Antibody variants against a DUF1330 domain-containing protein

A glycine in a helix of the target, a DUF1330 domain-containing protein, lies so close to the antibody that their backbones share a hydrogen bond. Around it runs a largely helical surface of small hydrophobic and long charged side chains. All structures and binding effects here are computed, not measured.

The target: MAARDDSQNDHLLCCLLWAREGRLQDLHDYEDAVLAFLPDHGAEVSLRVFGDGTETDPVEVQLLRFPDPRAVEVFVADPRRGALSGERERAVARTVTFPVTVPAARGAGVAGS

The starting antibody Fv: VH: QVQLQESGPGLVKPSETLSLTCTVSGFSVGDYDWHWVRQAPGKGLEWLGVINYNFITLYNTPFTSRLTISVDTSKNQFSLKLSSVTAADTAVYYCARLYWGALDHWGQGTLVTVSS VL: EIVLTQSPDFQSVTPKEKVTITCRASQSVSKFLHWYQQKPDQSPKLLIKHASKLESGIPSRFSGSGSGTDFTLTINSLEAEDAATYYCQQGSSFPLTFGQGTKLEIK

Modelled complex:
Amino acid sequence: MAARDDSQNDHLLCCLLWAREGRLQDLHDYEDAVLAFLPDHGAEVSLRVFGDGTETDPVEVQLLRFPDPRAVEVFVADPRRGALSGERERAVARTVTFPVTVPAARGAGVAGS
Amino acid sequence: QVQLQESGPGLVKPSETLSLTCTVSGFSVGDYDWHWVRQAPGKGLEWLGVINYNFITLYNTPFTSRLTISVDTSKNQFSLKLSSVTAADTAVYYCARLYWGALDHWGQGTLVTVSS
Amino acid sequence: EIVLTQSPDFQSVTPKEKVTITCRASQSVSKFLHWYQQKPDQSPKLLIKHASKLESGIPSRFSGSGSGTDFTLTINSLEAEDAATYYCQQGSSFPLTFGQGTKLEIK
Repeated sequence: MAARDDSQNDHLLCCLLWAREGRLQDLHDYEDAVLAFLPDHGAEVSLRVFGDGTETDPVEVQLLRFPDPRAVEVFVADPRRGALSGERERAVARTVTFPVTVPAARGAGVAGS
Repeated sequence: QVQLQESGPGLVKPSETLSLTCTVSGFSVGDYDWHWVRQAPGKGLEWLGVINYNFITLYNTPFTSRLTISVDTSKNQFSLKLSSVTAADTAVYYCARLYWGALDHWGQGTLVTVSS
Repeated sequence: EIVLTQSPDFQSVTPKEKVTITCRASQSVSKFLHWYQQKPDQSPKLLIKHASKLESGIPSRFSGSGSGTDFTLTINSLEAEDAATYYCQQGSSFPLTFGQGTKLEIK
């Protein structure tokens, strides 16, 4: 039987964020403040990448790792985030979030590497 | 600017479900966090629950088994259902918006009386 | 849950006097403490957010201070229209909680 793999972090959340016109840096600053609450929920940023942003493309993509589904709910609804709602309104045009998984052992045998 | 208006029956019989709707004017219900707060006659304010801009709901502990908060984006409304009501649920019910961390806009409130 | 205790419960005051209302939290709420005014037969109205930030349209005679567990709402030179019940509310953790209220009336 296969040993336990690192995909036991079965509560990854993918977040896509679009900025309002002219607000790219404000969006990143807002997310810096929001993501600072993650440790209080036993959570962490697995991956955070920035794009150039277009009307169709996000300016920021995040993968957030949580210990369980309850931690996701509590983080998403953390009342301290409400203090940042004005920054969010100013900077964020659209947010899309959804759960994701890391596939086990897919493409692991990269030839000639 | 922001206007919130509660609507629903003012009289509900014991053991039935209290159902209220908050109609939002001025912007999309999907952009903010929406709260329900009640006040029994002559008493203080009691927070009931929230539906946030991600449509996640959280309820105050005594209400977790009886309370449902939902949103209807097509009508720009959010709603409260409180099942199995008793006389203790008689109160003025308020809907409110959270913005910049505080409840900055409130509906006018609607009195709901639970009586046979 | 975080309990907020206001003092006093009731105060009868003469116009133009300074009024101080306190709110004590059972544990730290940092600066996530807000003050509301409720006049008879009206909805609550936000006065002060984040302990000390005056809401737009609220007269400058209202001010707030504090952090952590101890907070104060001050009304300088009380006016007749300030007769109301005042509530503190914490936004630090769910469930959101309110103080029991402080009723001010004018002599």

Numbering is sequential along each chain, and antibody residues are marked heavy or light.

Light Phe32 rests against the target's Arg80 and Ala83. If we make Phe32Tyr, does binding suffer? No, it is predicted to improve, and the change is kept. Tyrosine touches the same residues, so the contacts do not explain the gain, though a hydroxyl may suit the polar surroundings of an arginine.

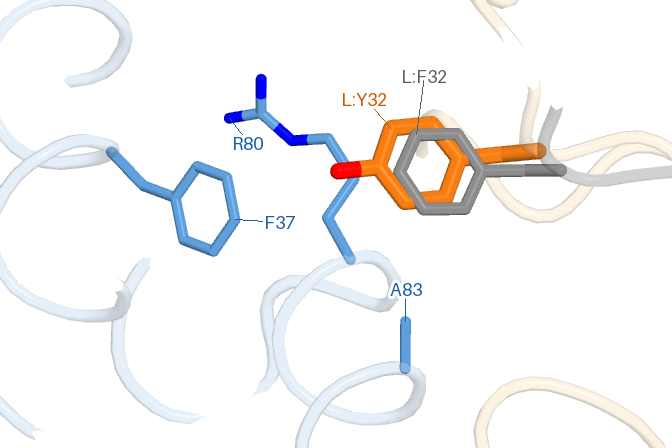
Light Phe32Tyr, with the old side chain gray, the new one orange, and target Phe37, Arg80 and Ala83 blue. Here and below, any dashes link polar atoms that lie close in one sampled model; the text goes by what most predictions agree on, which may be fewer bonds.

Heavy Ile56 touches target Glu73 and Val76, while light Phe94 covers target Ala77, Asp78 and Pro79. Heavy Trp100 lies on target Gly86 and Glu87, its backbone hydrogen-bonded to Ser85. Which way does affinity move with heavy Ile56Val/Trp100Asp plus light Phe94Tyr? Downward, in the prediction. The valine keeps its neighbors and the tyrosine bonds to the Ala77 backbone. The aspartate gains a backbone bond to target Gly82, but loses the ring's packing and brings negative charge near Glu87. Repulsion is plausible, though this trial isolates no single change.

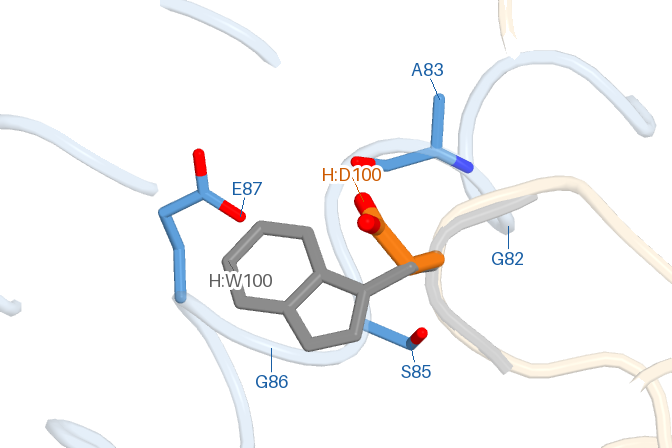
Heavy Trp100Asp beside target Gly82, Ser85, Gly86 and Glu87.

Heavy Asn54 sits against target Val76. True or false: Asn54Leu binds less tightly than the best design so far? False; it is predicted to bind more tightly, and we carry it forward. Leucine reaches target Thr95 as well as Val76, probably matching their methyl groups better than a polar amide does.

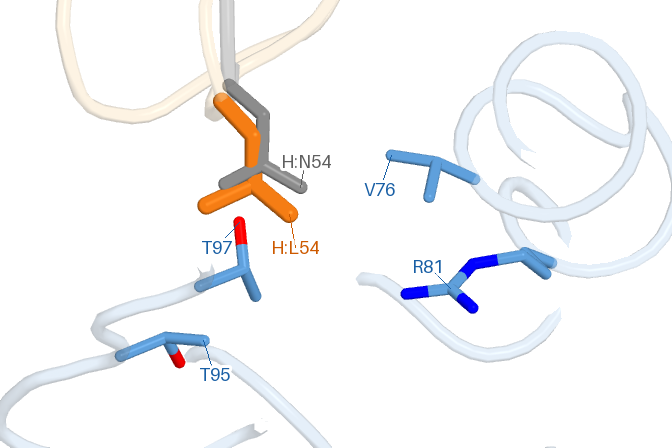
Heavy Asn54Leu among target Val76, Arg81, Thr95 and Thr97.

Heavy Tyr99 lies along target Ser85, Gly86 and Glu89, hydrogen-bonding to the glutamate. Would Tyr99Thr hurt binding? Yes, predicted binding suffers. Threonine only grazes target Gly82 and Ser85, apparently too short to replace the ring, even though heavy Trp100 gains a backbone bond to Gly82.

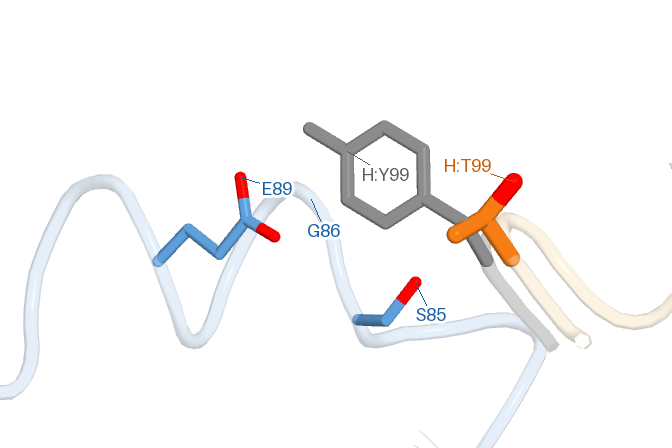
Heavy Tyr99Thr with target Ser85, Gly86 and Glu89.

Heavy Tyr53 hydrogen-bonds to target Arg81 and leans on Arg88. Where does Tyr53Leu take the affinity? Far downward, as computed. Leucine still meets Arg88, but the Arg81 bond disappears, as does the bond from the heavy Asp31 backbone to Arg88. Heavy Trp100 again gains its Gly82 bond. The tyrosine probably helps position its neighbors besides making its own contacts.

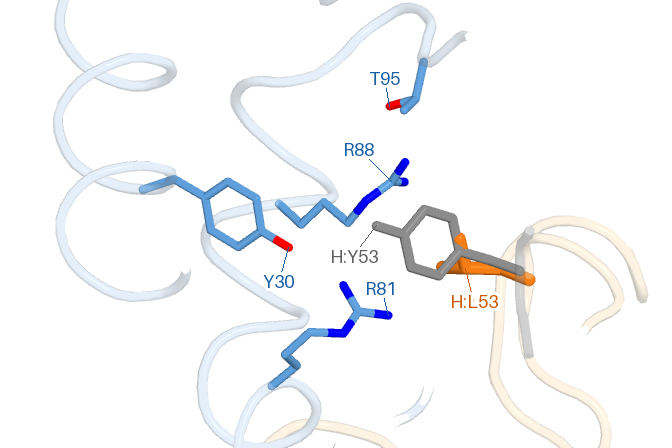
Heavy Tyr53Leu with target Tyr30, Arg81, Arg88 and Thr95.

Heavy Asn52 hydrogen-bonds to the backbone of target Val76. Is it true that Asn52Gln loosens binding? It is, by prediction. Glutamine touches target Val76 and Ala77 without making that bond, suggesting that an extra methylene carries the amide out of position.

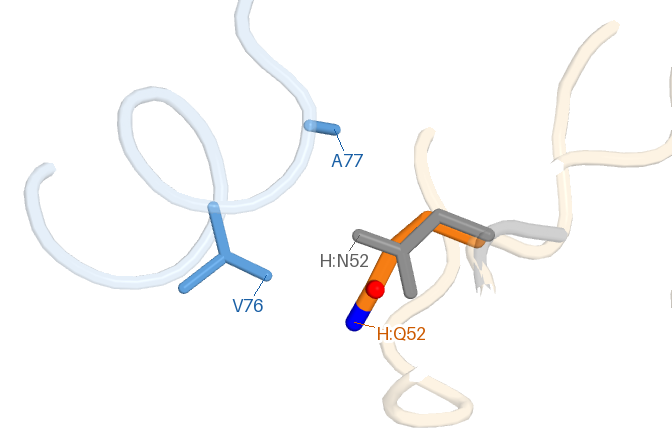
Heavy Asn52Gln beside target Val76 and Ala77.

Return to light Phe94, over target Ala77, Asp78 and Pro79. If we make Phe94Trp, does binding suffer? Yes, it is expected to weaken. Tryptophan adds a hydrogen bond to the Ala77 backbone but loses contact with Asp78. The larger ring may fit less well, at a cost the new bond does not repay.

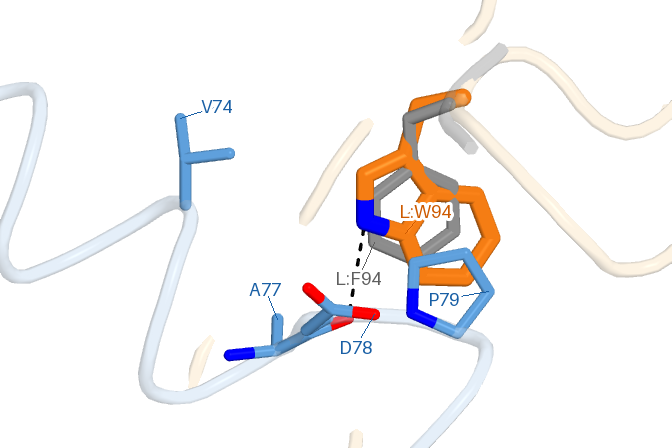
Light Phe94Trp with target Val74, Ala77, Asp78 and Pro79.

Heavy Asp31 bonds through its backbone to target Arg88. Which way does affinity move with Asp31Ser? Hardly at all in the prediction, so aspartate stays. Serine preserves the bond, presumably because it depends little on the side chain.

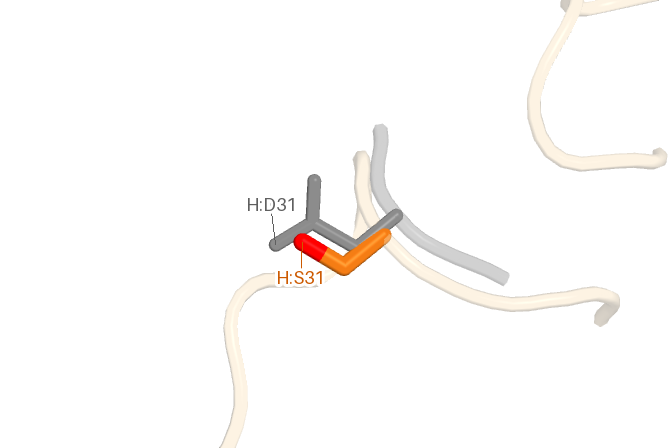
Heavy Asp31Ser, with no target residue near enough to draw.

Consider heavy Asn52 again, with its bond to the target's Val76 backbone. True or false: Asn52Tyr binds less tightly than the best design so far? True, and the predicted loss is large. Tyrosine instead meets target Ala77 and bonds to its backbone, while heavy Tyr53 loses its bond to target Arg81. The bulky ring seems to disturb its neighbor.

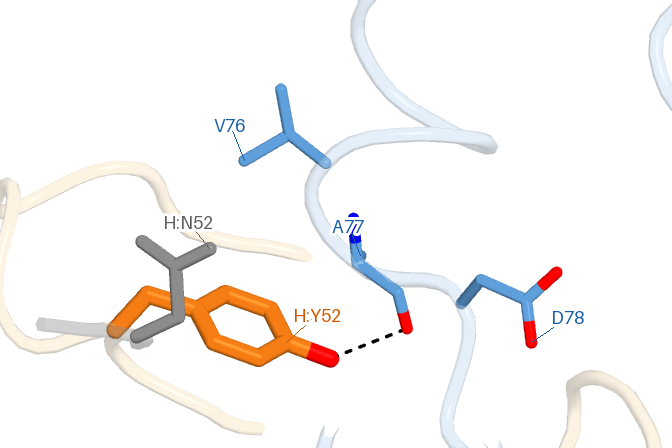
Heavy Asn52Tyr beside target Val76, Ala77 and Asp78.

Light Gly91 just brushes target Pro79 and Arg80. Would Gly91Leu cost us binding? Yes, modelled binding suffers badly. Leucine does settle against Pro79, so the contacts leave the loss unexplained. Its bulk may crowd the interface or strain the loop.

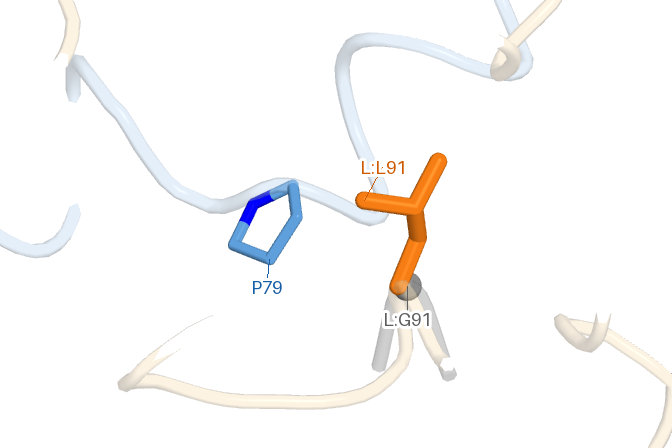
Light Gly91Leu next to target Pro79.

Light Ser92 makes only glancing contact with target Asp78, Pro79 and Arg80. Where does affinity go with Ser92Gly? The prediction stays about level, and serine remains. Glycine still skims Pro79 and Arg80, suggesting that this side chain contributes little.

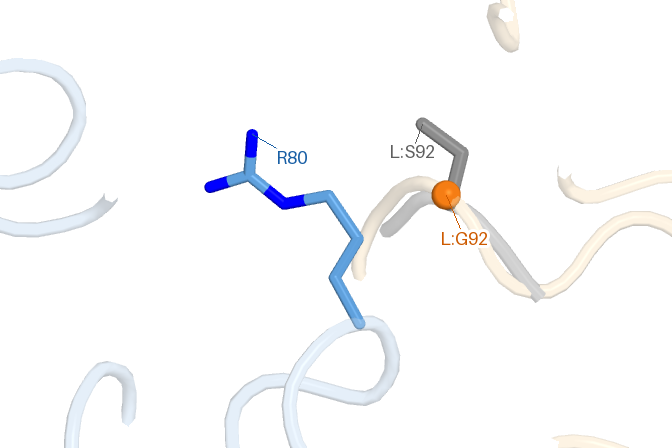
Light Ser92Gly next to target Arg80.

Heavy Tyr32 both touches and hydrogen-bonds to target Glu89. Is it true that Tyr32Trp weakens binding? Yes, computed binding is weaker. Tryptophan contacts target Ser85 and Glu89 without the bond, and heavy Tyr99 loses its packing against those same residues. The wider ring probably competes for that space.

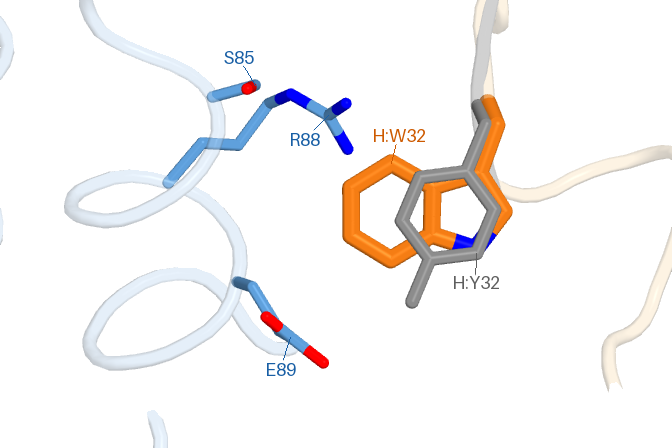
Heavy Tyr32Trp with target Ser85, Arg88 and Glu89.

Heavy Trp100, recall, covers target Gly86 and Glu87 and bonds through its backbone to Ser85. Would binding suffer with Trp100Thr? No, it is predicted to hold steady, though the change is not adopted. Threonine loses the packing, keeps the Ser85 bond and adds a backbone bond to target Gly82. The ring thus seems dispensable, which points to charge or the accompanying changes in the earlier aspartate trial.

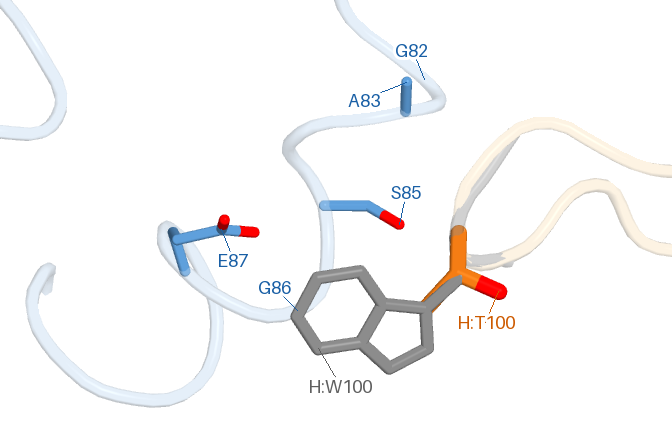
Heavy Trp100Thr beside target Gly82, Ser85, Gly86 and Glu87.

Heavy Leu58 rests on target Ala77. In which direction does Leu58Phe move affinity? Neither; it is computed to be about the same, and leucine stays. Phenylalanine lightly touches target Arg70, Val74 and Ala77, while light Phe94 loses contact with target Asp78. These contacts may matter little, or the differences may cancel.

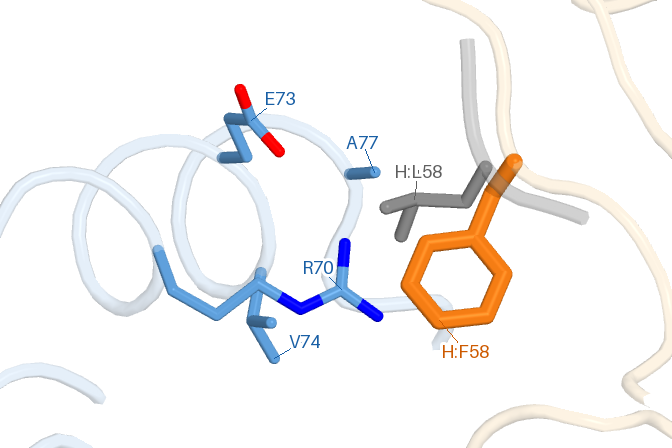
Heavy Leu58Phe among target Arg70, Glu73, Val74 and Ala77.

Heavy Ile56 meets target Glu73 and Val76, light Gly91 grazes target Pro79 and Arg80, and light Phe94 spans target Ala77 to Pro79. True or false: heavy Ile56Arg with light Gly91Ala/Phe94Met binds less tightly than the best design so far? False; predicted binding is tighter, and all three changes are kept. Arginine retains Val76 and hydrogen-bonds to target Thr97, alanine keeps glycine's faint contacts, and methionine lies on Pro79. Arginine's reach or methionine's flexibility may help, but we cannot apportion the credit.

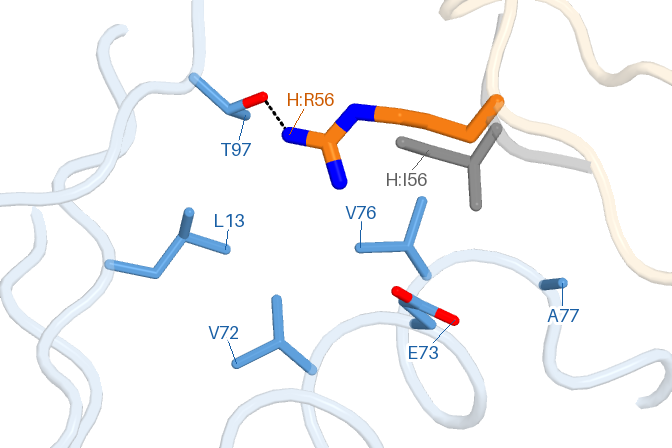
Heavy Ile56Arg with target Leu13, Glu73, Val76 and Thr97.

The best design overall therefore carries heavy Asn54Leu/Ile56Arg and light Phe32Tyr/Gly91Ala/Phe94Met. It is predicted to bind far better than the start, and its interface is modelled with confidence.

Its sequence: VH: QVQLQESGPGLVKPSETLSLTCTVSGFSVGDYDWHWVRQAPGKGLEWLGVINYLFRTLYNTPFTSRLTISVDTSKNQFSLKLSSVTAADTAVYYCARLYWGALDHWGQGTLVTVSS VL: EIVLTQSPDFQSVTPKEKVTITCRASQSVSKYLHWYQQKPDQSPKLLIKHASKLESGIPSRFSGSGSGTDFTLTINSLEAEDAATYYCQQASSMPLTFGQGTKLEIK

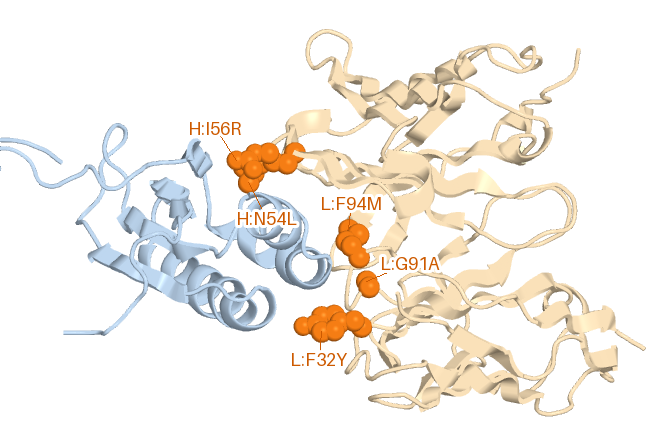
The whole final complex, target pale blue and antibody pale orange, with side chains that differ from the start as orange spheres.

So what does this target want? The predictions favor well-placed hydrogen bonds from the heavy chain: Asn52 to the target's Val76 backbone, Tyr53 to its Arg81, and Tyr32 and Tyr99 to its Glu89. Heavy positions 31 and 100 bond through their backbones and tolerate serine and threonine respectively, while heavy Gly101 meets target Gly82 backbone to backbone.

Around that core, the predictions favor leucine at heavy 54, by target Thr95, and tyrosine at light 32, by target Arg80 and Ala83. As a set, they also favor arginine at heavy 56, alanine at light 91 and methionine at light 94. They disfavor trading heavy Tyr53 or Tyr99 for the smaller residues tried, enlarging heavy Asn52 or Tyr32, and placing leucine at light 91 or tryptophan at light 94. More tentatively, they argue against negative charge beside target Glu87.